Biochemist: The target is the lysozyme inhibitor LprI-like N-terminal domain-containing protein from Dickeya.

Target sequence: MKVLVFFVLVLSFSSQANEIQSCYDKKVTAYIQSCMELLSHKEAEKYNIIYHDFIKNIHRDDLANYDDFIASIDEAKVFWEKYSVSECKAEGLLNIKDSPAYSIAYNECMVKAYKERVAFYKKYPF

Starting binder: DFFERQRGFLQQAVAEADSEEDREELVETARELLEAFDALAALNPGHREDPGYQRAYRLAEEIVEENQ

Predicted complex (target, then binder):
């Protein structure tokens, strides 16, 4: 009874938490690293697809200042990527540079960052 | 190259597997890699034409097939 209720509550967590925890459930650090790198790579690809669709769905008649909006949002994407990579490198550097632990921490940070940025784009009315 | 690094992880795991338990974990990991690579190819079909993708995918398939 208690174990079943616990597993149901765990499955109610966000998919982000479930996917990250699934990587940490591996017995060997190298498998944790591979899992987190795969997850981060997948989230990066989803992020780029979502951005492309977000831009594609904005029509010139939707905005009085279409060209300036597109230029500003594209510039924001460039800065956000630089910011996120730098921030996640710092998180990774709490561990030995180029170690498995560095890669795990860096990629977990990037998974969270990509998911948050996807949510950011989805809040627009387009 | 991301895909070549994933193949390298599998190659090392194959070399280090010493017990039936190690082999069971290796096969499970290979299956998970196939699922992840299938998901990546669903997002971007061009991955299937990447030699690194092909080599990593093939190694994972071989691990699963040889341990069925």
């Amino acid at each position: 009874m208690k174990v079943l209720v616990f597993f149901v509550l765990v499955l109610s967590f966000s998919s982000q938490a479930n996917e990250i925890q699934s990587c940490y459930d591996k017995k060997v650090t190298a498998y944790i690293q591979s899992c987190m790198e795969l997850l981060s790579h997948k989230e990066a690809e989803k992020y780029n697809i979502i951005y492309h669709d977000f831009i594609k769905n904005i029509h010139r008649d939707d905005l009085a200042n279409y060209d300036d909006f597109i230029a500003s949002i594209d510039e924001a994407k460039v800065f956000w990527e630089k910011y996120s990579v730098s921030e996640c490198k710092a998180e990774g550097l709490l561990n030995i540079k180029d170690s498995p632990a560095y890669s795990i921490a860096y990629n977990e940070c990037m998974v969270k960052a990509y998911k948050e940025r996807v949510a950011f784009y989805k809040k627009y009315p387009f | 190259d991301f895909f070549e690094r994933q193949r390298g992880f599998l190659q090392q795991a194959v070399a280090e597997a010493d017990s039936e338990e190690d082999r069971e974990e290796l096969v499970e990991t290979a299956r998970e890699l196939l699922e992840a690579f299938d998901a990546l190819a669903a997002l971007n079909p061009g991955h299937r034409e990447d030699p690194g993708y092909q080599r990593a995918y093939r190694l994972a398939e071989e691990i699963v097939e040889e341990n069925q």

Every structure and outcome we discuss is a computed prediction, and none comes from an experiment.

The first round changes the binder by F2→W. What happens?

Structural biologist: Binder F2, in helix 1, rests against target E37, L38 and H41. With tryptophan, predicted affinity falls sharply, and the binder cannot be placed reliably. The larger ring may not fit this spot. The starting design remains the running best.

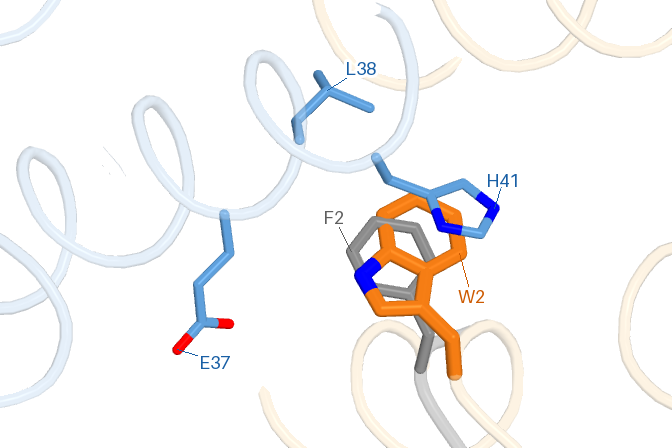
F2→W beside target E37, L38 and H41, with the old side chain gray, the new one orange and target residues blue. Throughout, dashed lines are the polar contacts of just the one model drawn; the description keeps to bonds found in a majority of the models.

Biochemist: What about Q6→S + L40→I + L43→F?

Structural biologist: Binder Q6 hydrogen-bonds to target S34 and E37. In binder helix 2, L40 lies against target H41 and K42, and L43 against target K46 and I49. The combination is far inferior by the score. No trustworthy arrangement emerges, and this round cannot divide the blame among the three.

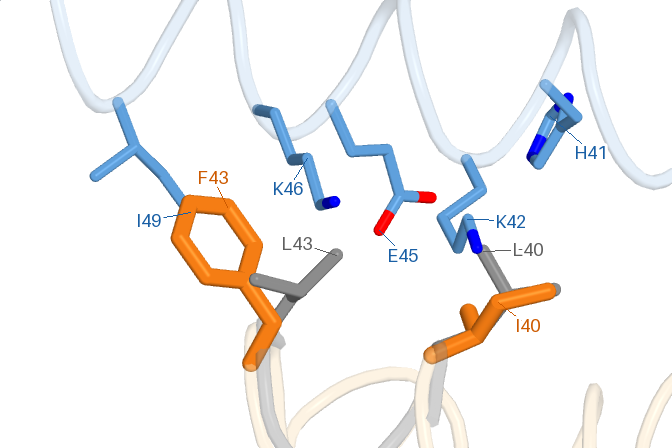
L43→F and L40→I, overlaid on the earlier design's pose, with target H41, K42, E45, K46 and I49.

Biochemist: And Q6→S alone?

Structural biologist: Besides making those hydrogen bonds, the glutamine leans on target S34 and L38. Predicted affinity decreases. Serine keeps no lasting contact, and binder R5 loses its salt bridge to target E37, while binder F9 shifts from target Q33 toward A30 and Y31. Serine can hydrogen-bond too, but is probably too short to reach.

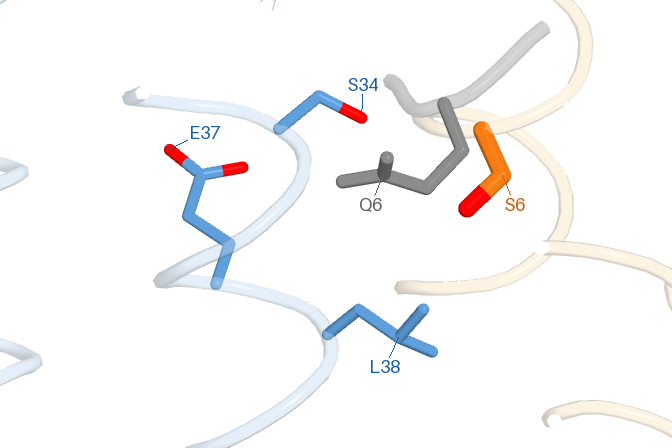
Q6→S with target S34, E37 and L38.

Biochemist: How does F2→L + E32→Y + L43→E fare?

Structural biologist: Binder E32, in helix 2, forms a salt bridge with target K26, while binder F2 and L43 cover patches around target H41 and I49, respectively. These changes are predicted to diminish binding greatly, and leave no dependable model of the complex. Giving up a charge pair and altering two nonpolar contacts could all contribute.

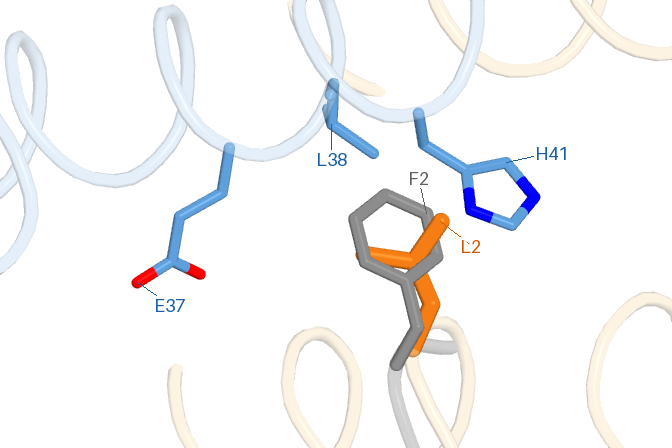
F2→L with target E37, L38 and H41.

Biochemist: What does L40→Y do?

Structural biologist: It replaces the leucine lying on target H41 and K42. Predicted affinity falls steeply. The binder's placement becomes uncertain, so I can only suggest that the long, rigid ring crowds the target helix.

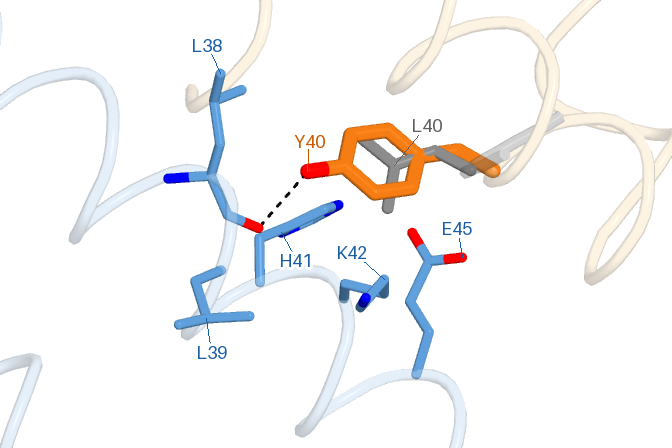
L40→Y with target L38, L39, H41, K42 and E45.

Biochemist: And L40→K, at the same position?

Structural biologist: Against the leucine on target H41 and K42, lysine is far inferior by the score. There are no reliable contacts to inspect, but a positive charge beside target K42 could be unfavorable, even with target E45 nearby.

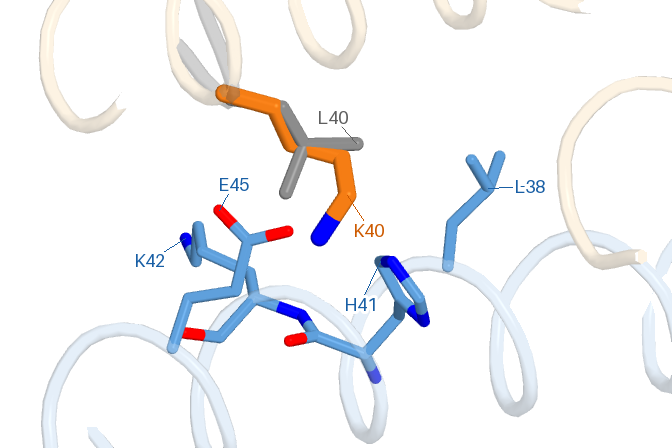
L40→K, overlaid on the earlier design's pose, with target L38, H41, K42 and E45.

Biochemist: What about L40→N?

Structural biologist: Here a polar amide of similar size takes the place facing target H41 and K42. Again predicted affinity decreases greatly, without a convincing bound structure. Taken together, the variants suggest that this site needs both leucine's nonpolar character and its shape.

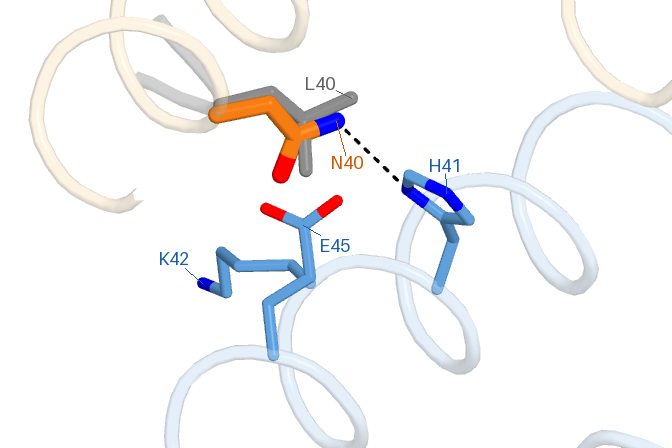
L40→N with target H41, K42 and E45.

Biochemist: Next is F9→W + L26→R + F37→W. How does it compare?

Structural biologist: Binder F9, in helix 1, sits on target Q33 and S34. In binder helix 2, L26 grazes target Y31 and F37 meets target L38. The set is predicted to diminish binding. Binder W9 additionally reaches target E37, and the other two keep their partners, but binder L43 loses target K46. The bigger rings may disturb how the helices sit, though no single change can be blamed.

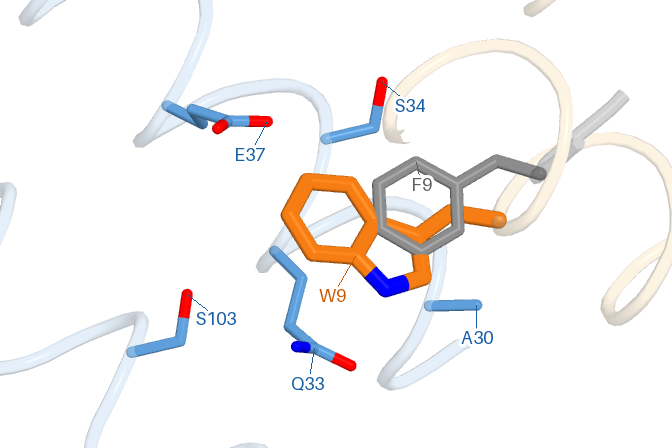
F9→W with target A30, Q33, S34, E37 and S103.

Biochemist: What happens with E32→Q?

Structural biologist: This removes the charge that pairs with K26, in a target loop. Predicted affinity is essentially unchanged. Glutamine hydrogen-bonds to the same lysine, which apparently compensates for the salt bridge. The running best is still the starting design.

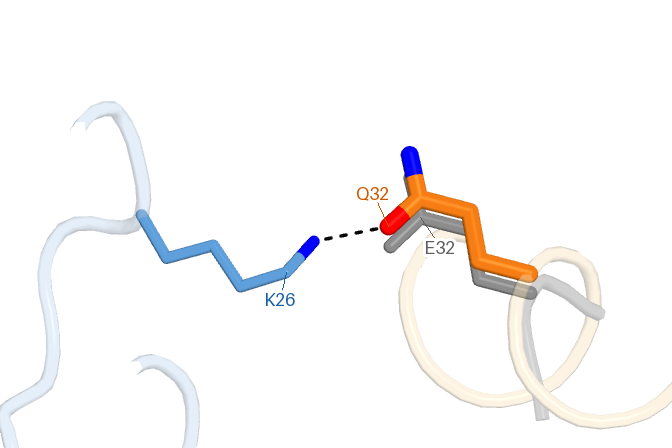
E32→Q with target K26.

Biochemist: And T29→H?

Structural biologist: Binder T29, in helix 2, only brushes target Y31. Predicted affinity rises sharply, making this the running best. Histidine lies against target Y31 and hydrogen-bonds to target S34. Its ring probably spans a gap that threonine leaves open, offering a flat surface and a polar nitrogen in one side chain.

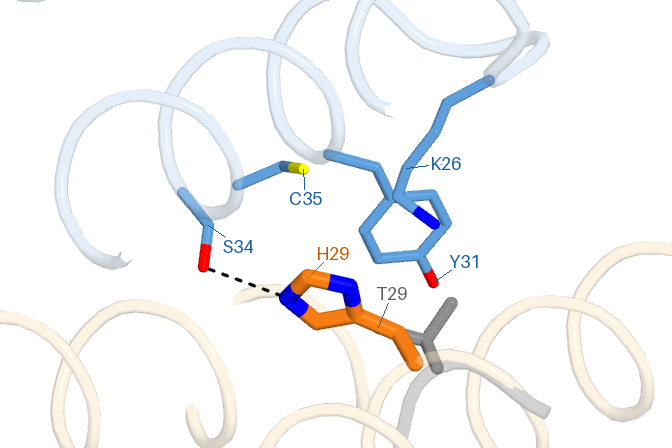
T29→H with target K26, Y31, S34 and C35.

Biochemist: With H29 carried forward in the binder, what does F37→A do?

Structural biologist: Binder F37 is one of several residues around target L38. The variant is inferior by the score. Alanine makes no persistent contact with the target, so the likely cost is lost nonpolar cover over that leucine. Phenylalanine stays.

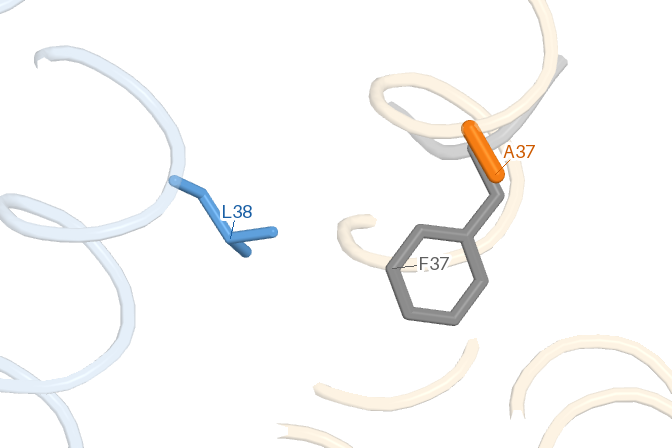
F37→A with target L38.

Biochemist: How about E25→D?

Structural biologist: Binder E25, in helix 2, rests on target K27 and Y31. Predicted affinity holds about level. The shorter aspartate only skims both residues, suggesting that this packing contributes little. The change is not kept.

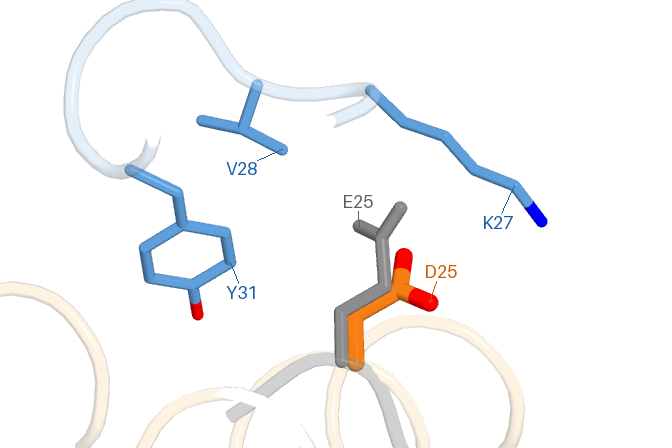
E25→D with target K27, V28 and Y31.

Biochemist: What does L43→F do by itself?

Structural biologist: The leucine touches target K46 and I49. By the score, the variant is about equal to the running best, which stays as it is. Phenylalanine keeps both partners and adds target E45, so extra contact need not bring a benefit. This hints that L43→F is not the main problem in the second round, although the surrounding sequence differs.

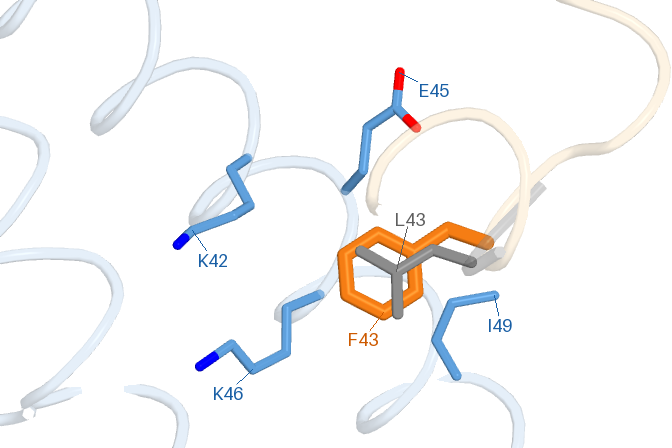
L43→F with target K42, E45, K46 and I49.

Biochemist: And E32→D?

Structural biologist: The glutamate is salt-bridged to target K26. Shortening it is predicted to boost binding, and D32 joins the running best. The bridge survives, while binder H29 now touches and hydrogen-bonds to target K26, and binder E25 gains a salt bridge with target K27. The shorter acid may hold the lysine where the histidine can share it.

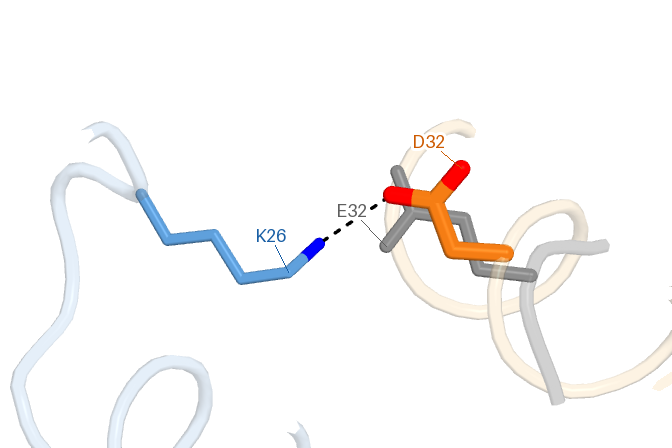
E32→D with target K26.

Biochemist: What comes of G52→A?

Structural biologist: Binder G52 lies in helix 4, with no stable contact to the target. Predicted affinity hardly moves. Alanine does not engage the target either, though binder Q6 gains a hydrogen bond to the backbone of target S34. Alanine generally favors helices, but shows no advantage here and is not retained.

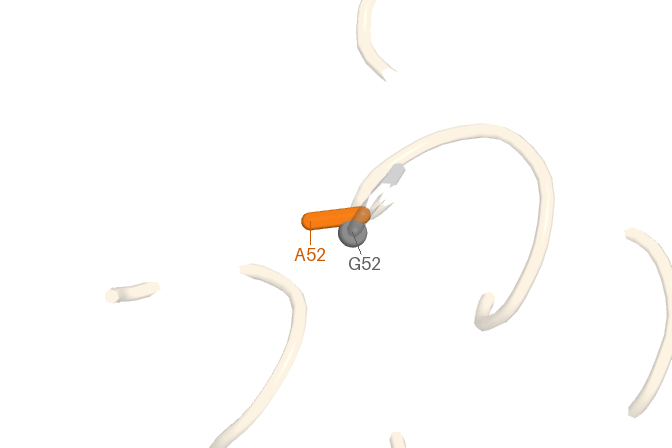
G52→A, with no target residue near enough to be drawn.

Biochemist: How does A13→G + L33→I + A39→E turn out?

Structural biologist: Binder A13, in helix 1, touches target Y31. In binder helix 2, L33 meets target L38, and A39 scarcely reaches target K42. Predicted affinity increases, and all three changes enter the running best. Binder E39 lies along target K42 and forms a salt bridge with it, whereas G13 and I33 make only glancing contact with the target. Binder F9, E25 and H29 also gain packing. The new bridge is a plausible contributor, but no variant isolates it.

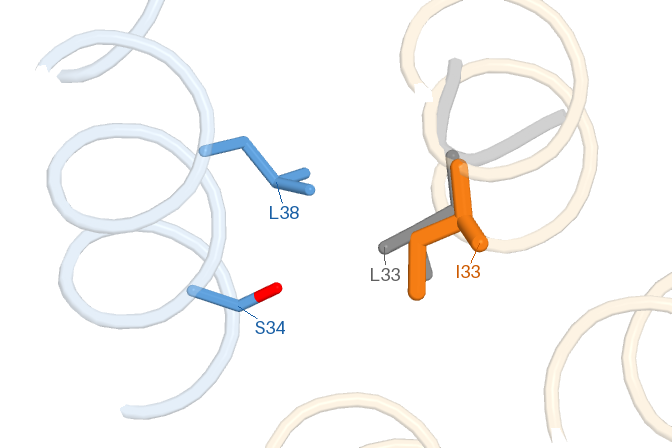
L33→I with target S34 and L38.

Biochemist: And L26→S + E39→D + L43→E?

Structural biologist: In the running best, binder L26 rests on target Y31, E39 pairs with target K42, and L43 covers target K46 and I49. Predicted affinity falls a long way. Binder S26 only grazes the tyrosine, D39 loses its hold on the lysine, and E43 keeps just target I49. Binder H29 also lets go of target K26. Shorter reach and less nonpolar surface are likely causes, but their shares cannot be separated.

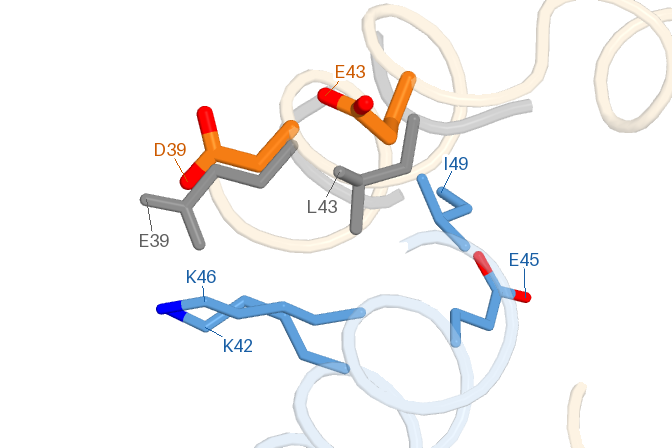
L43→E and E39→D with target K42, E45, K46 and I49.

Biochemist: Which design is best overall?

Structural biologist: The one carrying A13→G + T29→H + E32→D + L33→I + A39→E. It is far superior to the start by the score, and its interface is modelled with confidence.

Its sequence: DFFERQRGFLQQGVAEADSEEDREELVEHARDILEAFDELAALNPGHREDPGYQRAYRLAEEIVEENQ

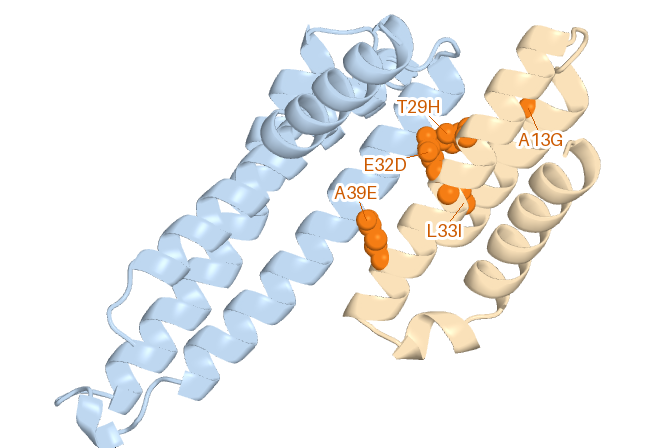
The whole final complex, with the target pale blue, the binder pale orange and side chains that differ from the start as orange spheres.

Biochemist: So what does this target want from a binder?

Structural biologist: The predictions favor nonpolar cover along the target's helical face, flanked by polar partners of suitable length. Binder F2, A36 and F37 surround target L38, and binder L40 sits on target H41 and K42. Binder position 43 accepts either leucine or phenylalanine against target K46 and I49.

The clearest predicted gain comes from histidine at binder position 29, which engages target Y31 and S34. At binder position 32, aspartate is favored over glutamate opposite target K26, while position 6 does better with glutamine's reach to target S34 and E37. Glutamate at binder position 39 pairs with target K42, though its support comes only from combined changes. The best model also keeps binder F9 on target Q33 and S34, binder R5 paired with target E37, and binder H47 hydrogen-bonded to target E45, but none of these is varied alone.

The predictions argue against tryptophan at binder position 2, against trimming Q6 to serine or F37 to alanine, and most consistently against replacing binder L40 with a bulky aromatic, positively charged or polar side chain.